User: A leucine on one of the target's strands lies at the heart of this site, within reach of two binder helices. The target is a DUF3892 domain-containing protein from Lentilactobacillus, and the binder is a 92-residue minibinder.

Target sequence: MIHQIVAIRLRTYSKGKQASPENIDLIKQASGKIELIQATAANIIRGDHYFYILGNGTYEITYDYDHDNALYIKTKNSLSRHDRLLDLPRI

Starting design: MTRRERLRREARELIRRFNGAQDRFFRIVEEGGDAEQLRRAADEVRALLRVADRLKRGAREERDRDLQEILAIIEMALRRLLELIEAELAAM

Folding the sequences together gives this model.
């Protein structure tokens, strides 16, 4: 199944000006459904595709683990410093 | 059907039940449900966590590394959902 992400939520206690894909805890699908990024990762593992649109670009999502083994989502093949996923509207 | 195949089928069912529980929780919050609805949601998630624990043991015994990873992610999702439900109950 294919899903479009239209908005994200960052953890509020993350403080800071330094937003990171690792700070995303929820996404909103075009359907209006809100979901945990862990659910997003589980769906990706079982073969679903997630993407977002920004400007003229379409970007596919993947998941990864940070240095503490915490799960996060990110744009496929992005350099973590400038992930365009962070440019999506906030929930 | 082999034990590995049975465990993989049960994991797919667990994912479906998790997705249902997640959808119900966000609907309860959106529509202003009561503590009884939230307590039932928490009980369902706790039941799903017990299923996840059993399946994780089976996946380890079968040495099914891909299934172990899927189950670890679903367990993380279940724990996060339970935290959100409990936070909502505490705010009431």
């Amino acid at each position: 199944m294919i899903h479009q992400i239209v908005a994200i939520r960052l953890r509020t206690y993350s403080k800071g000006k330094q937003a990171s894909p690792e700070n995303i805890d929820l996404i909103k699908q075009a359907s209006g459904k809100i979901e945990l990024i862990q659910a997003t990762a589980a769906n990706i593992i079982r073969g679903d595709h997630y993407f977002y649109i920004l400007g003229n670009g379409t970007y596919e999502i993947t998941y990864d683990y940070d240095h503490d083994n915490a799960l996060y989502i990110k744009t496929k093949n992005s350099l973590s410093r400038h992930d365009r996923l962070l440019d999506l509207p906030r929930i | 059907m082999t034990r590995r195949e049975r465990l993989r089928r049960e994991a797919r069912e667990l994912i479906r039940r998790f997705n249902g529980a997640q959808d119900r929780f966000f609907r309860i919050v959106e529509e202003g449900g009561d503590a009884e609805q939230l307590r039932r949601a928490a009980d369902e998630v706790r039941a799903l966590l017990r299923v996840a624990d059993r399946l994780k043991r089976g996946a380890r015994e079968e040495r099914d590394r891909d299934l172990q990873e899927i189950l670890a992610i679903i367990e993380m999702a279940l724990r996060r959902l339970l935290e959100l439900i409990e936070a909502e109950l505490a705010a009431m």

How do the two fit together?

Model: The binder's first and third helices lie across a surface formed by the target's strands and a neighbouring helix. That leucine, Leu36, is on the strand side, while the target helix presents the small side chains of Ala39, Ala41 and Ala42. Every structure and every change in binding described here is computed, and none is confirmed by measurement.

User: The starting design is the running best for now. How does the M76Q variant fare against it?

Model: It is predicted to fare far worse. The binder's Met76, on the third helix, only grazes the target's Gln38, Tyr65 and Leu71, yet with glutamine no reliable binding arrangement emerges. A polar amide may be harder to shelter beside those tyrosine and leucine side chains, though such light contacts hardly explain so large a drop.

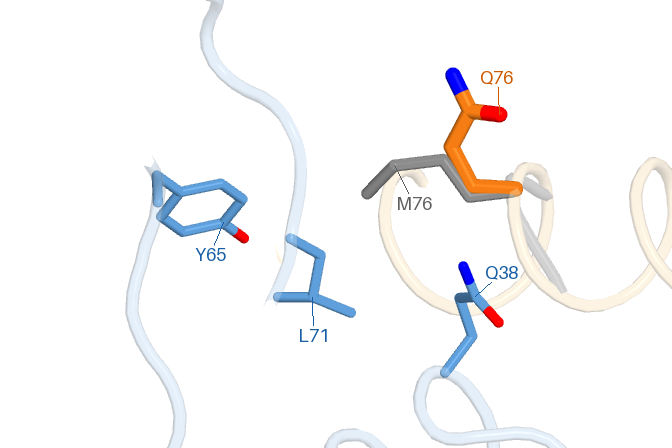
M76Q is laid onto the earlier design's pose, with the old side chain in gray, the new one in orange, and the target's Gln38, Tyr65 and Leu71 in blue. Only one of the repeated predictions is pictured each time, with dashes for its possible hydrogen bonds; the discussion ignores those that don't recur across predictions.

User: After the Q22L substitution, does binding to the target go down?

Model: Yes, predicted binding goes down sharply. Gln22, on the binder's first helix, rests against the target's Glu35 and forms a hydrogen bond to the backbone of Leu36. Leucine cannot make that bond, which probably explains why the variant finds no convincing position on the target.

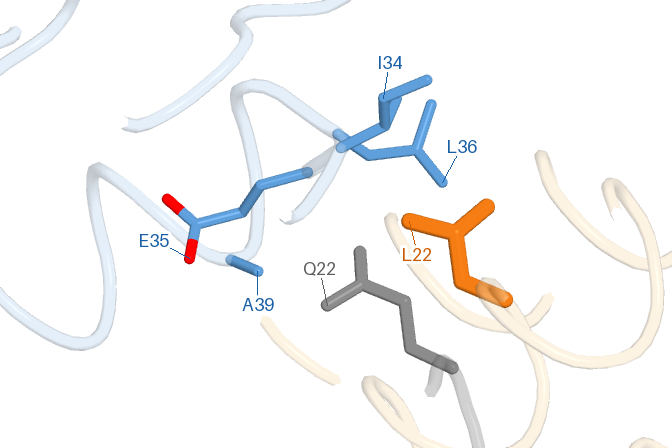
Q22L is shown with the target's Ile34, Glu35, Leu36 and Ala39.

User: Can the D23E variant out-bind the running best?

Model: No, it is predicted to fall far short. Asp23, on the binder's first helix, forms a salt bridge with the target's Lys33. Glutamate keeps the charge but adds a carbon, and the binder's placement becomes uncertain. This suggests that the reach of the acid matters as well as its charge.

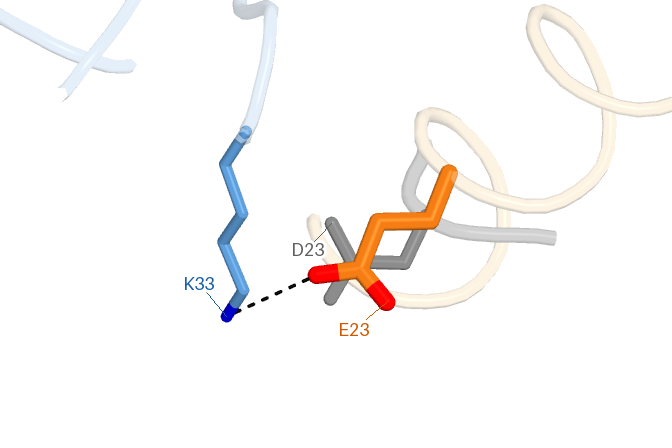
D23E is shown beside the target's Lys33.

User: Predict the consequence of D23Y for target engagement.

Model: Much weaker engagement is expected. Tyrosine replaces the acid that pairs with the target's Lys33 with a bulky neutral ring, and no dependable complex is modelled. Together with the glutamate result, this points to a preference for a short, negatively charged side chain.

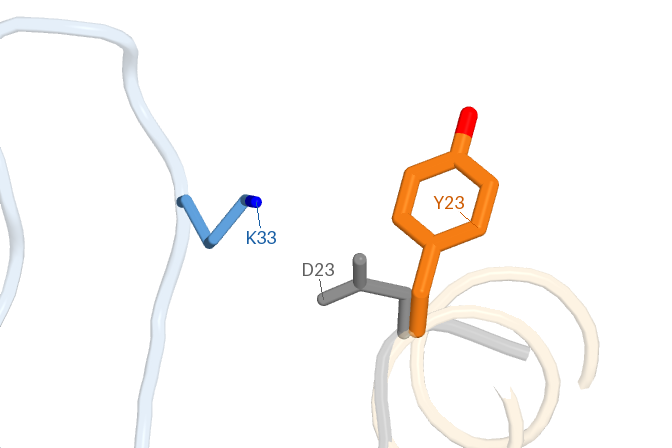
D23Y is laid onto the earlier design's pose beside the target's Lys33.

User: Consider F18W. Does it raise, lower or preserve binding?

Model: It lowers predicted binding greatly. Phe18, on the binder's first helix, sits against the target's Leu36 and Ala39, where strand meets helix. With tryptophan, the binder has no clear seat. Both residues are aromatic, so the likely difficulty is the size and shape of the double ring.

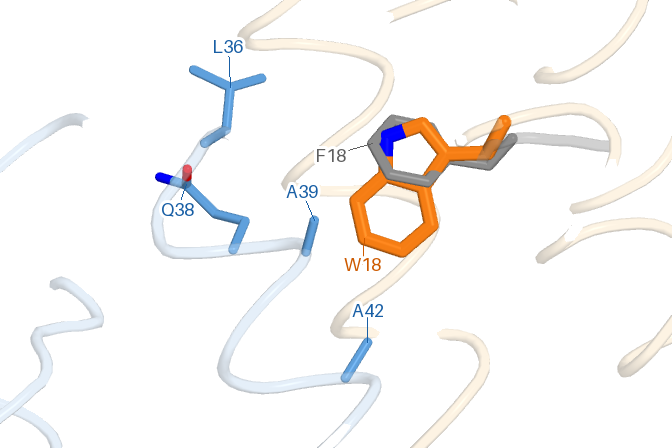
F18W is shown with the target's Leu36, Gln38, Ala39 and Ala42.

User: Explain what L89R does to binding.

Model: It severely impairs computed binding. Leu89, near the end of the binder's third helix, has no consistent contact with the target, yet the arginine variant cannot be placed with confidence. The contacts do not explain this, although a charge there might disturb the binder's own packing.

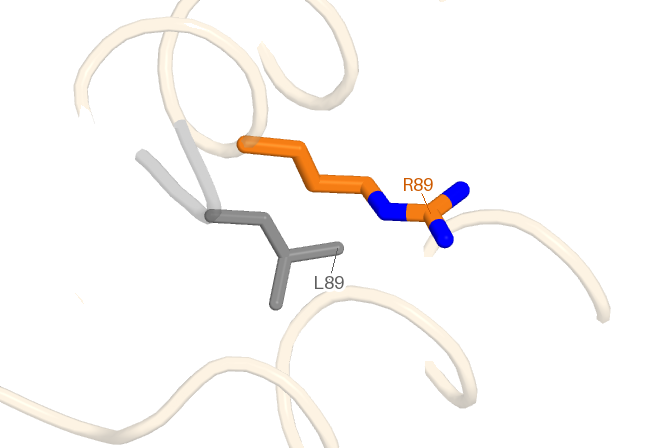
L89R is shown with no target residue close enough to be drawn.

User: How does the F26Y design compare with the running best?

Model: It fares far worse in the predictions. Phe26, on the binder's first helix, covers a hydrophobic patch made by the target's Leu26 and Ile34. Tyrosine adds only a hydroxyl, but the complex is no longer well defined. Plausibly, that group gives up water without finding a polar partner.

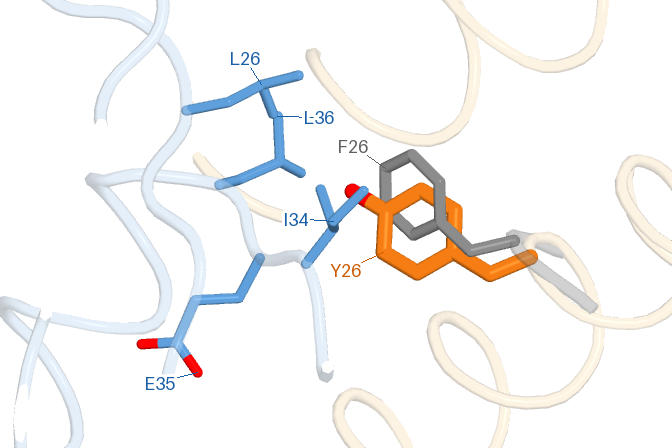
F26Y is laid onto the earlier design's pose, with the target's Leu26, Ile34, Glu35 and Leu36.

User: Does binding go down after Q22F?

Model: Yes, it is predicted to go down steeply, with no trustworthy docking arrangement. Like leucine, phenylalanine cannot replace the hydrogen bond from the binder's Gln22 to the backbone of the target's Leu36. Hydrophobic side chains of different shapes both lose, so this stretch of strand seems to need a polar partner.

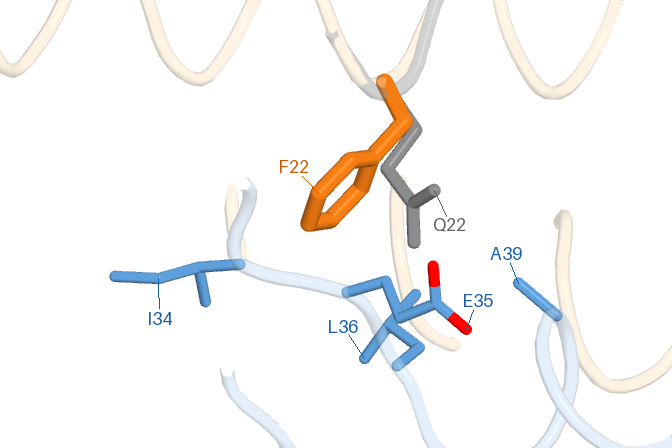
Q22F is laid onto the earlier design's pose, with the target's Ile34, Glu35, Leu36 and Ala39.

User: Can R80A out-bind the running best?

Model: No, its modelled binding falls far short. Arg80, on the binder's third helix, lies near the target's similarly charged Arg11, but also leans on Leu36. Alanine removes both the charge and the long chain, and the binder's position becomes doubtful. The lost packing may outweigh any relief from repulsion.

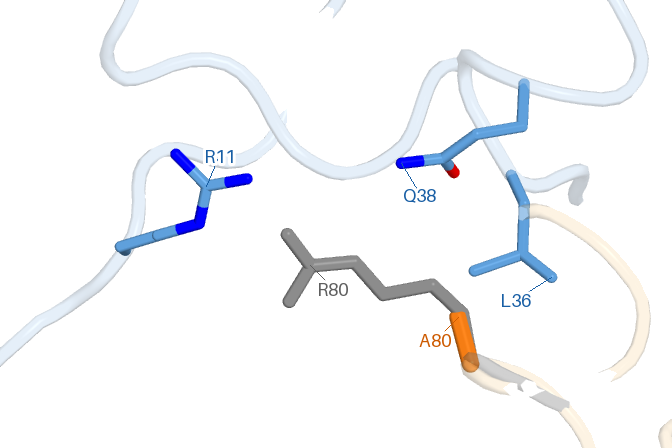
R80A is laid onto the earlier design's pose, with the target's Arg11, Leu36 and Gln38.

User: What consequence does I15L have for target engagement?

Model: Much stronger engagement is predicted. Ile15, on the binder's first helix, contacts the target's Arg46. Leucine keeps that contact and also reaches Ala42, while the binder's Asn19 gains a hydrogen bond to the target's Asn43. Leucine branches farther from the backbone and generally suits helices better, which may let the two helices settle together. I15L is carried forward in the new running best.

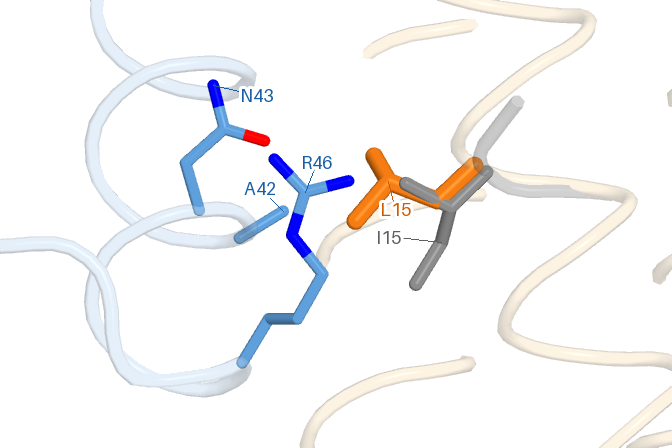
I15L is shown with the target's Ala42, Asn43 and Arg46.

User: Consider F18W again, now alongside I15L. Does it raise, lower or preserve binding?

Model: It lowers computed binding by a wide margin. In this running best, the binder's Phe18 rests on the target's Ala39, and tryptophan again leaves the complex unresolved. The same result in both backgrounds supports the idea that the larger ring fits poorly here.

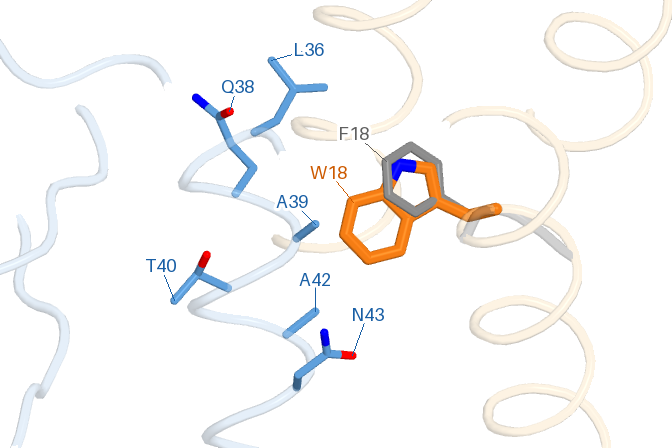
F18W is laid onto the earlier design's pose, with target residues including Leu36, Ala39, Ala42 and Asn43.

User: Explain what Q22L does to binding in this background.

Model: It is expected to impair binding heavily. The binder's Gln22 still lies against the target's Glu35 and bonds to the Leu36 backbone, while the leucine variant has no credible placement. The contacts gained with I15L apparently cannot make up for losing that bond.

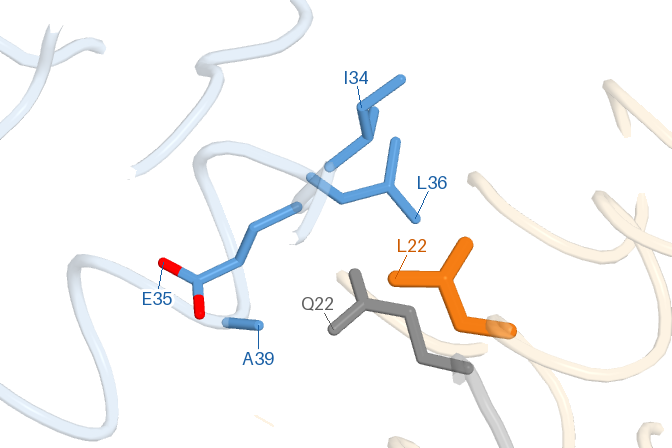
Q22L is shown near the target's Ile34, Glu35, Leu36 and Ala39.

User: How does R80E fare compared with the running best?

Model: It is predicted to fare worse. Here the binder's Arg80 forms a salt bridge with the target's Asp25 and lies along Leu36, although the target's positive Arg9 is close. Glutamate holds no lasting target contact, and the binder sits differently. Reversing the charge might suit Arg9, but the salt bridge and packing appear to be worth more.

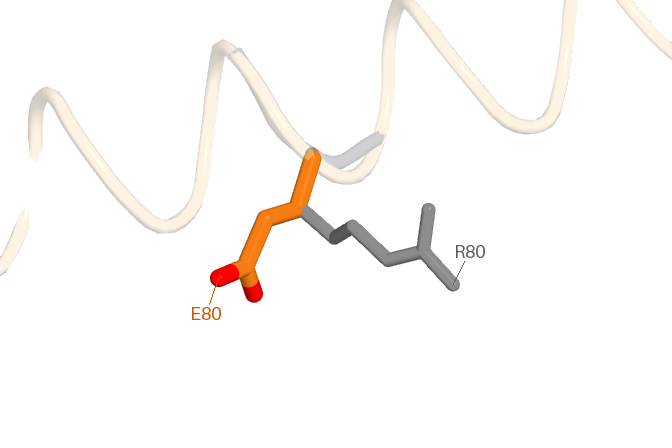
R80E is shown with the old binder laid onto the new pose and no target residue close enough to be drawn.

User: After A77G, does binding go down?

Model: No, predicted binding goes up instead. Ala77, on the binder's third helix, presses against the target's Gln38, whereas glycine only brushes Leu36 and Gln38. New packing appears elsewhere along the helix: the binder's Glu69, Ile73 and Leu81 meet the target's Tyr63, Gln38 and Leu36, respectively. Glycine usually costs some helix stability, but removing the methyl group may allow a closer approach. A77G joins I15L in the running best.

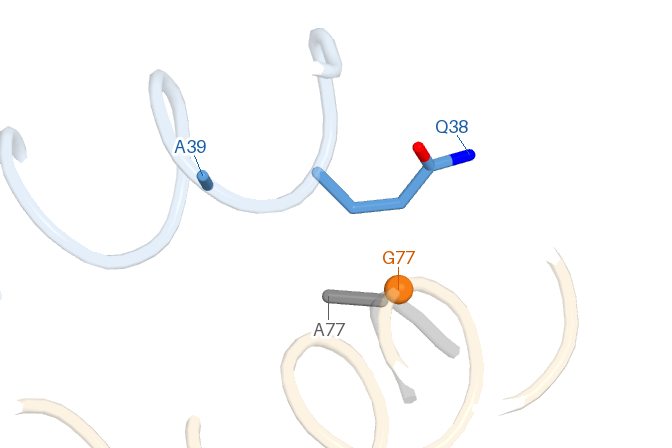
A77G is shown with the target's Gln38 and Ala39.

User: Can the L81M design out-bind that running best?

Model: No, it roughly ties in the predictions. Leu81, on the binder's third helix, nestles against the target's Leu36, and methionine makes only glancing contact there. The position seems to tolerate a looser hydrophobic fit, but nothing is gained, so leucine stays.

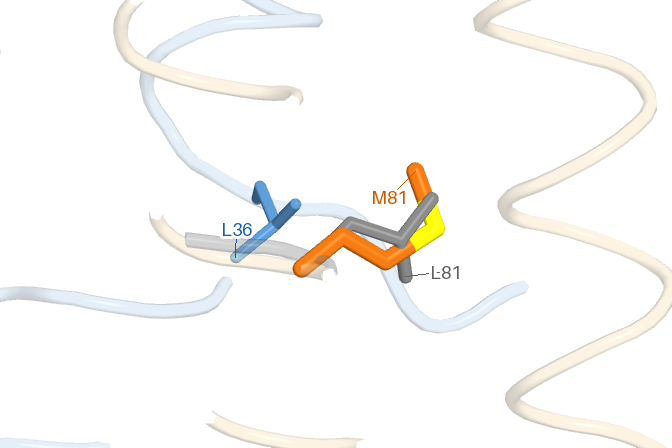
L81M is shown beside the target's Leu36.

User: Predict what L84R means for target engagement.

Model: Little or no change is expected. Leu84, on the binder's third helix, just skims the target's Leu36. Arginine forms a salt bridge with the target's Asp25 and contacts Leu26, but also approaches the positive Arg9. Repulsion and the cost of partly burying a charge may cancel the gains, and the substitution is not kept.

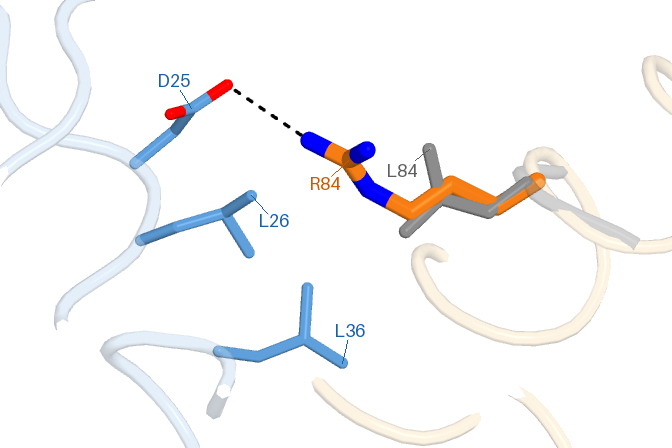
L84R is shown with the target's Asp25, Leu26 and Leu36.

User: Consider I70V. Is binding raised, lowered or preserved?

Model: Modelled binding is about preserved. Ile70, on the binder's third helix, contacts the target's Ala42 and Ile45, and the smaller valine still reaches both. The binder's Glu69 loses its packing against Ile45, apparently at little cost. The running best keeps isoleucine.

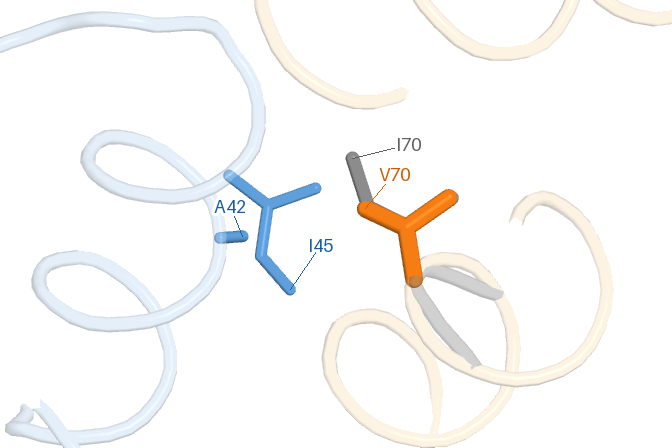
I70V is shown with the target's Ala42 and Ile45.

User: Explain what G77K does to binding.

Model: It is predicted to impair binding drastically. The binder's Gly77 lies just within touch of the target's Leu36 and Gln38, and with lysine no reliable complex emerges. A long, charged side chain probably has no room there, which agrees with glycine outranking even alanine.

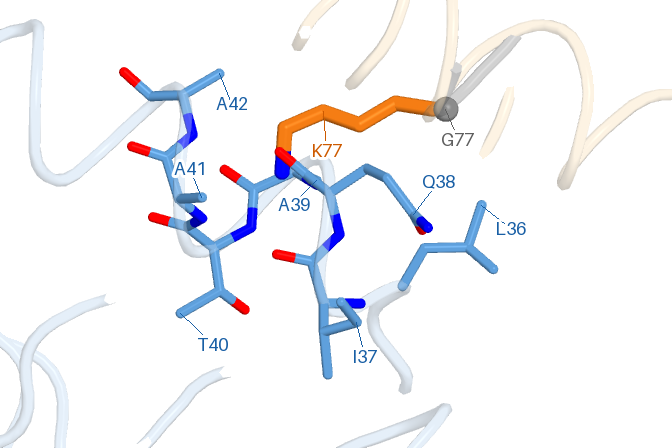
G77K is laid onto the earlier design's pose, with the target's residues from Leu36 through Ala42.

User: Which design is best overall?

Model: The one carrying I15L and A77G. Its predicted binding is far better than that of the starting design, and its interface is modelled with confidence.

Final design: MTRRERLRREARELLRRFNGAQDRFFRIVEEGGDAEQLRRAADEVRALLRVADRLKRGAREERDRDLQEILAIIEMGLRRLLELIEAELAAM

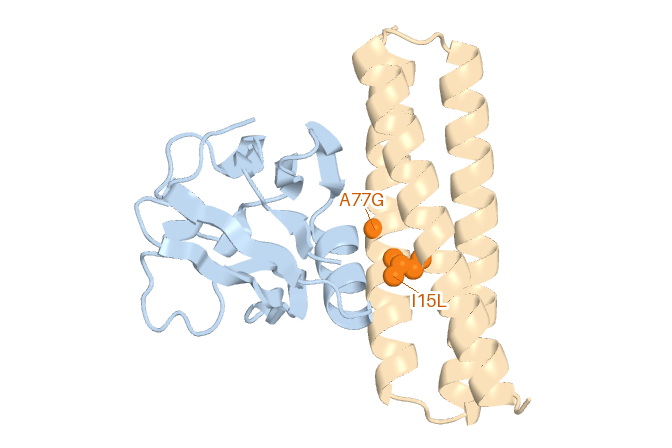
The whole final complex is shown with the target in pale blue, the binder in pale orange, and the side chains that differ from the start as orange spheres.

User: What does this target want from a binder?

Model: On the binder's first helix, the predictions favor closely fitted hydrophobic side chains: Leu15 against the target's Ala42 and Arg46, Phe18 against Leu36 and Ala39, and Phe26 against Leu26 and Ile34. Polar contacts run between them, with the binder's Asn19, Gln22 and Asp23 meeting the target's Asn43, Leu36 backbone and Lys33, respectively.

On the third helix, they favor glycine at position 77, with the binder's branched Ile70 and Ile73 covering the target helix around Ala42. The binder's Glu69 hydrogen-bonds to the target's Tyr63 and Tyr65, its Arg80 pairs with the target's Asp25, and both Arg80 and Leu81 rest on the target's Leu36. Valine at binder position 70, methionine at 81 and arginine at 84 are each tolerated without clear benefit.

In the binder, the predictions disfavor a larger ring at 18, hydrophobic residues at 22, longer or bulkier side chains at 23, a ring hydroxyl at 26, lysine at 77, and alanine or glutamate at 80. They also favor keeping Met76 and Leu89 hydrophobic, even though those residues touch the target little or not at all.